The target was a HEPN domain-containing protein from the TACK group.

Target sequence: MSKVRELLQEARELLKRAEKELTEAIQKNDTLEMRDAAEKAWNAIVQATNALILHYTGKVPTSHYERRKLLRELEKKNTTIEQLGLLDRYMARFRILHGETFYEGIIDIEQLEIEMKKVHKYIQDIEELLKTV

Starting minibinder sequence: SEEEEEEADRIIDEVIRELEEYGRRGEKPPDEVEKQLDEAYELAPFEDKGRLMHVLEAYIAGDFKRALRLLKEAREEMRRHKREREEEEQ

All structures and changes in binding were predicted computationally, and none was confirmed by experiment.

## Trial 1: Y41E and K49L

The starting design served as the first reference, the running best against which a variant was compared. Y41E replaced a tyrosine in binder helix 2 that lay against target H64 and Y103 and hydrogen-bonded to H98, while K49L replaced a helix 3 lysine that also touched Y103. The variant ranked far worse. It could not be placed reliably on the target, and this trial alone could not separate the two effects.

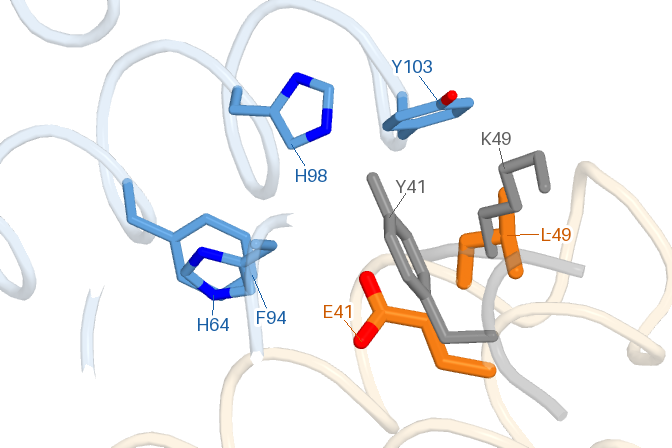
Binder Y41E and K49L with target H64, F94, H98 and Y103, showing old side chains in gray, new ones in orange and target residues in blue. Only one of the repeated predictions is pictured each time, with dashes for its possible hydrogen bonds; the description keeps to bonds found in a majority of the models.

## Trial 2: D31E

In binder helix 2, D31E lengthened an acidic side chain that only grazed target Y65. Predicted binding was essentially unchanged, and the reference was retained. The glutamate formed a hydrogen bond to target Y65 and a salt bridge with K69, gains that may have been offset by the cost of desolvating and ordering a flexible side chain.

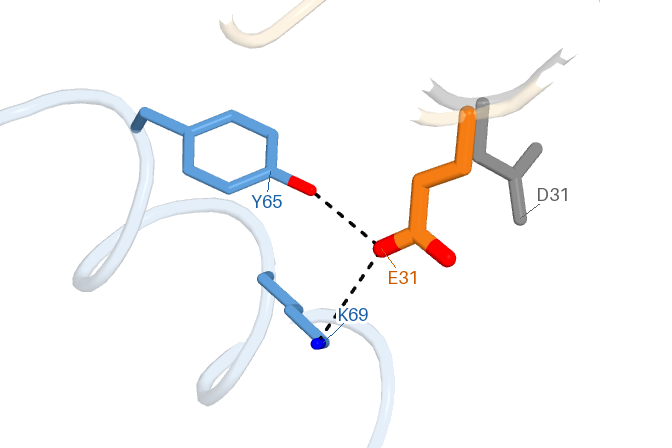
Binder D31E beside target Y65 and K69.

## Trial 3: D31F and H54Y

D31F put an aromatic ring at the same peripheral site near target Y65. It was paired with H54Y in binder helix 3, where the histidine contacted target E100 and hydrogen-bonded to E104. Together they were predicted to weaken binding greatly, and no dependable complex emerged. Tyrosine may have suited the acidic patch poorly, although neither replacement was tested alone.

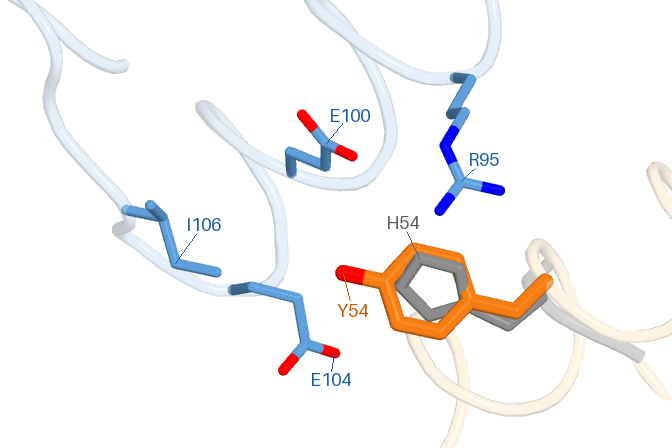
Binder H54Y among target R95, E100, E104 and I106.

## Trial 4: E34K and F46Y

E34K reversed the charge of a binder helix 2 residue that touched target Y65 and formed salt bridges with R68 and R72. F46Y added a hydroxyl to a helix 3 ring resting on target F102 and Y103. This pair was far inferior by the score, and its binding mode was uncertain. Repulsion between the new lysine and the arginines was a plausible cause, but F46Y may have contributed.

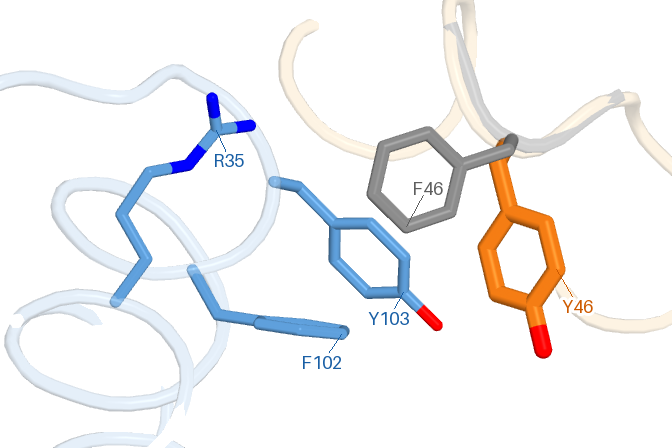
Binder F46Y, overlaid on the reference pose, with target R35, F102 and Y103.

## Trial 5: D38E and Y41A

Binder D38, in helix 2, lay against target Y65, hydrogen-bonded to its backbone and formed a salt bridge with R68. D38E extended this side chain, while Y41A removed the ring that met target H64, H98 and Y103. Predicted binding was much weaker, with no well-defined arrangement of the partners. The backbone bond may have required the shorter reach of aspartate, though the lost ring offered another explanation.

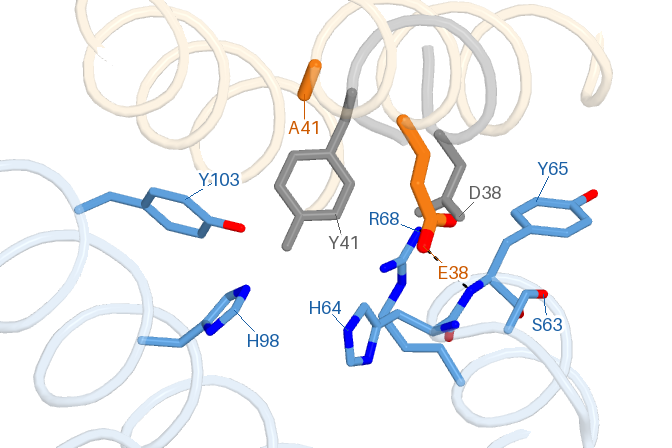
Binder D38E and Y41A with target H64, Y65, R68, H98 and Y103.

## Trial 6: F46W and H54N

Within binder helix 3, F46W enlarged the ring facing target F102 and Y103, and H54N replaced the histidine beside target E100 and E104. The combination was predicted to be severely damaging. Without a trustworthy model of the complex, crowding by tryptophan could not be distinguished from loss of the hydrogen bond to E104.

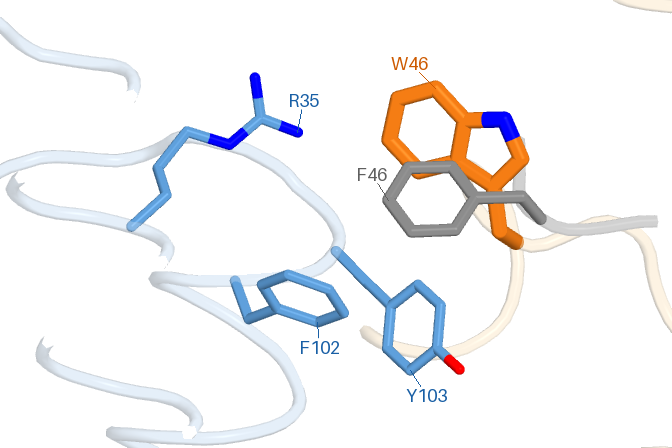
Binder F46W near target R35, F102 and Y103.

## Trial 7: K49L and M53F

K49L, at the lysine touching target Y103, was next combined with M53F. The binder methionine, one turn further along helix 3, nestled among target F94, H98, G99 and Y103. The design ranked far worse than the reference and had no reliable placement. A rigid phenyl ring may have fitted poorly, but K49L was also suspect, having been present in trial 1.

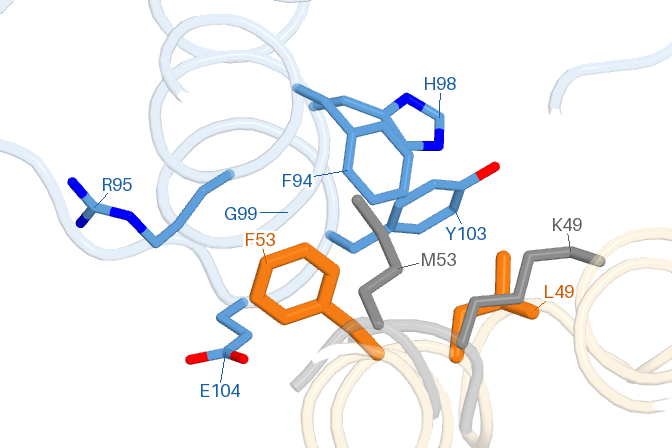
Binder M53F and K49L with target F94, H98, G99 and Y103.

## Trial 8: K49L

K49L was then made alone, isolating the binder lysine that lay against target Y103. Predicted binding was again much weaker, and the position of the binder was unresolved. This replacement was therefore sufficient to account for trials 1 and 7, leaving the effects of Y41E and M53F unknown. A long, unbranched chain ending in a positive charge can pair well with an aromatic ring, and leucine probably reproduced neither the reach nor the attraction.

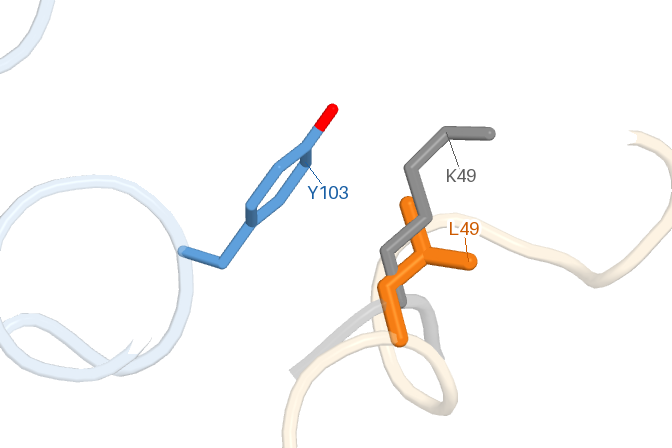
Binder K49L beside target Y103.

## Trial 9: I60V

I60V trimmed one carbon from a binder helix 3 residue in contact with target R68 and M91. It was predicted to be tolerated, ranking about level with the reference, and was not carried forward. Valine kept M91 and touched target L87 in place of R68, while binder H54 gained contact with target R95. The site appeared to accept either branched hydrophobic residue.

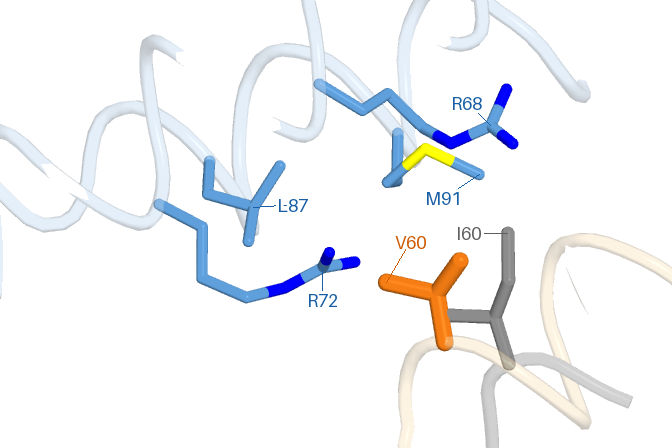
Binder I60V among target R68, R72, L87 and M91.

## Trial 10: D38S and K49L

D38S removed the binder carboxylate that engaged target R68 and the Y65 backbone, and K49L again altered the neighbor of target Y103. By the score the variant was far inferior, and it yielded no credible binding mode. Because K49L had this effect alone, the trial said little about serine at position 38.

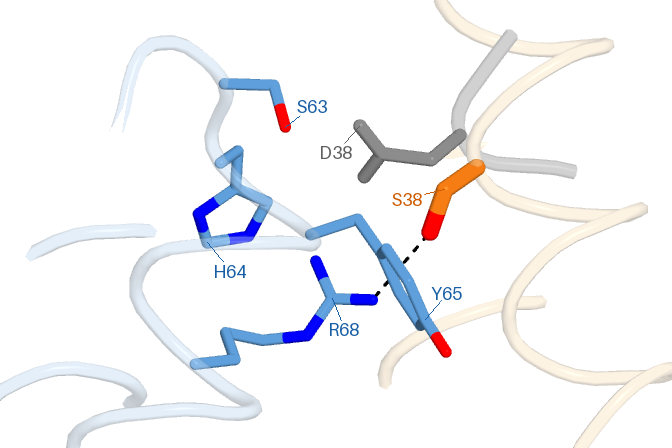
Binder D38S with target S63, H64, Y65 and R68.

## Trial 11: M53H

M53H introduced a small polar ring where the binder methionine met target F94, H98, G99 and Y103. The replacement was predicted to strengthen binding, and the variant became the reference. Histidine lay against target F94, H98 and G99 and hydrogen-bonded to the F94 backbone. Binder Y41 exchanged its contact with target H64 for one with F94, and binder E57 lost its salt bridge to target R95. A compact ring able to satisfy a backbone group may have outweighed that loss.

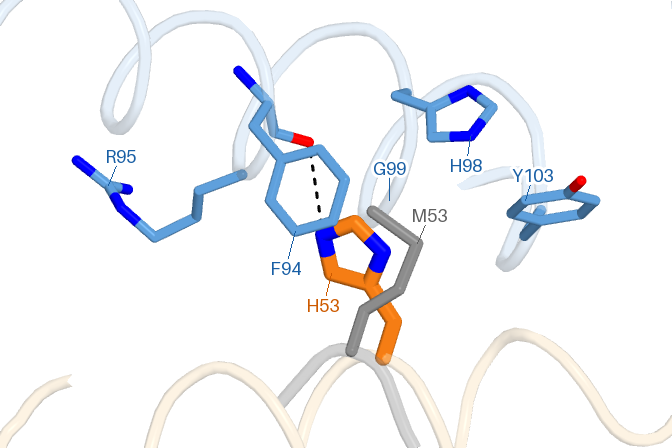
Binder M53H among target F94, R95, H98, G99 and Y103.

## Trial 12: Y41I and E57M

With M53H in place, Y41I replaced the binder tyrosine that now touched target F94 and Y103 and hydrogen-bonded to H98. E57M replaced a helix 3 glutamate that still rested against target R95. Predicted binding was much stronger, and both replacements entered the reference.

I41 contacted only target Y103, whereas M57 spanned target M91, F94 and R95. Binder H53 also gained contact with target Y103, and binder L56 with target F94. Exchanging a charge that had lost its salt bridge for a nonpolar chain probably extended the hydrophobic interface, although the gain could not be assigned to either replacement alone.

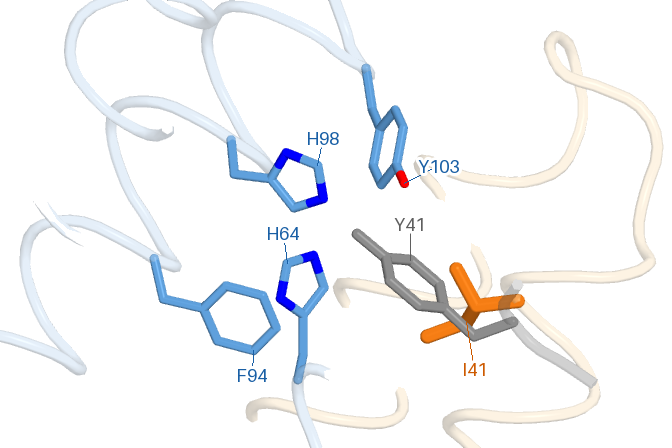
Binder Y41I with target H64, F94, H98 and Y103.

## Trial 13: K35R and F46L

K35R preserved the charge of a binder helix 2 residue lying on target Y65, while F46L removed the ring that met target F102 and Y103. The pair ranked worse and was not kept. The new arginine still touched Y65, but leucine retained only Y103. Loss of the F102 contact was the likelier cause, though an effect of K35R could not be excluded.

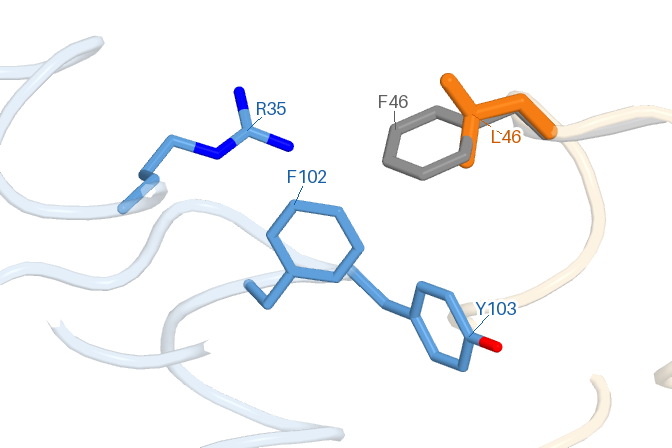
Binder F46L near target R35, F102 and Y103.

## Trial 14: M57S

M57S substituted a short polar side chain for the binder methionine covering target M91, F94 and R95. It was predicted to weaken binding greatly. Serine made only marginal contact with R95. Elsewhere, binder D38 lost its hydrogen bond to the target Y65 backbone, and binder I41 parted from target Y103. These distant losses suggested that methionine helped to seat both binder helices.

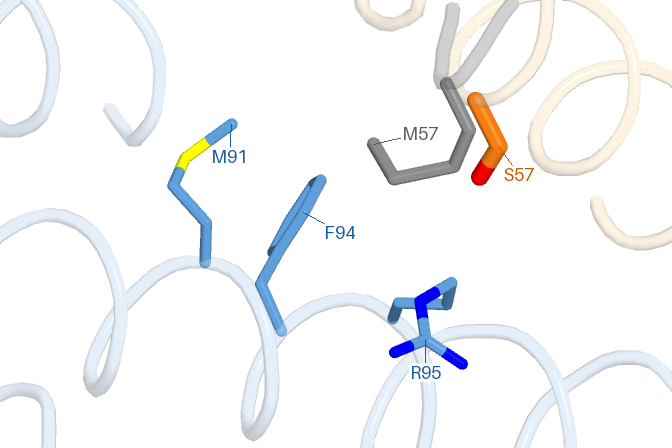
Binder M57S beside target M91, F94 and R95.

## Trial 15: H53W

H53W enlarged the binder ring lying against target F94, G99 and Y103. The result ranked far worse than the reference. Tryptophan touched the same residues, while binder M57 lost contact with target R95. The contacts did not fully explain so large a decline, but the bulkier ring may have held the helices slightly apart.

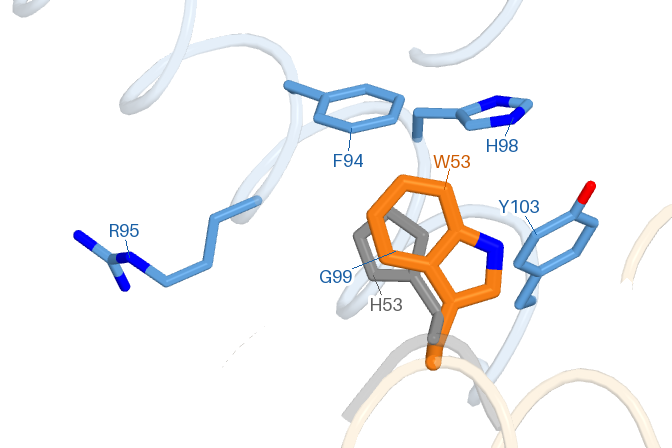
Binder H53W among target F94, R95, H98, G99 and Y103.

## Trial 16: D38E and H53G

D38E lengthened the binder aspartate bonded to target Y65 and R68, and H53G deleted the side chain facing target F94, G99 and Y103. These replacements were predicted to be highly damaging, leaving no convincing model of the complex. Glycine could have opened a cavity and destabilized helix 3, but its effect was not separable from that of D38E.

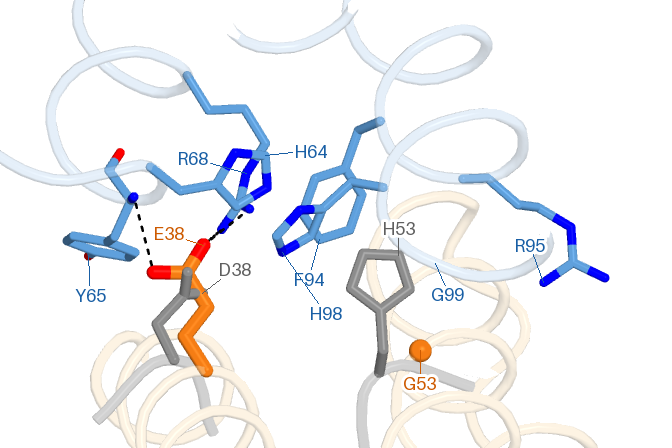
Binder D38E and H53G with target Y65, R68, F94, H98 and G99.

## Trial 17: K49M

K49M exchanged the binder lysine on target Y103 for an uncharged, unbranched residue. Predicted binding was weaker, and the reference stood. Methionine preserved the Y103 contact, suggesting that the positive charge itself contributed. The penalty was milder than with leucine, consistent with a role for shape as well, although the two were tested on different references.

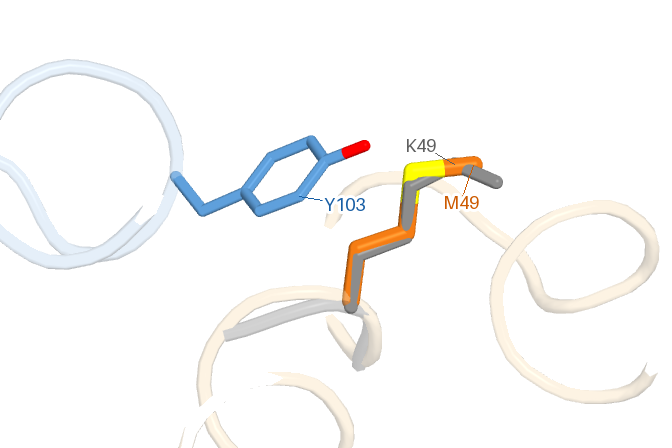
Binder K49M beside target Y103.

## The final design and the preferences of the target

The best design was that of trial 12, which carried Y41I, M53H and E57M. It ranked far better than the starting design, and its interface was predicted with confidence.

Final sequence: SEEEEEEADRIIDEVIRELEEYGRRGEKPPDEVEKQLDEAIELAPFEDKGRLHHVLMAYIAGDFKRALRLLKEAREEMRRHKREREEEEQ

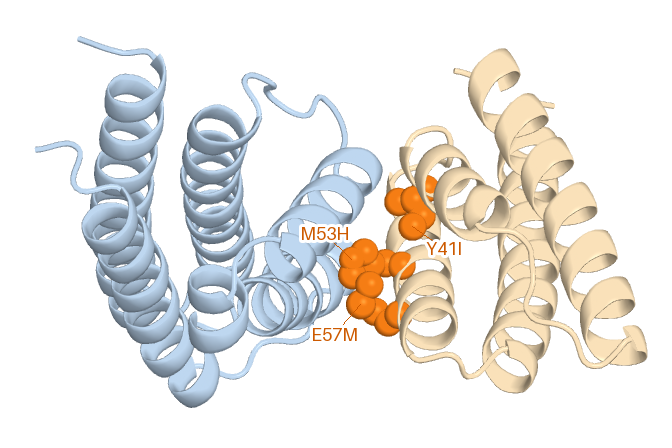
The final complex, with the target in pale blue, the binder in pale orange and side chains that differ from the start as orange spheres.

The predictions favored a binder that combined an acidic anchor with largely nonpolar packing. On binder helix 2, E34 and D38 engaged target Y65 and R68, with E34 also reaching R72, while I41 touched Y103. On helix 3, the preferred residues were phenylalanine at 46 against target F102 and Y103, lysine at 49 against Y103, a compact histidine at 53 against F94, G99 and Y103, and a long hydrophobic methionine at 57 across M91, F94 and R95. Binder L56 and I60 completed this surface, with valine tolerated at 60, whereas added polar contacts at 31 brought no predicted gain.

The clearest features to avoid in the binder were an uncharged residue at 49, especially leucine, a bulky ring at 53 and a short polar residue at 57. Replacements at 34, 38, 46 and 54 were disfavored only in pairs, so the case for conserving those positions remained tentative.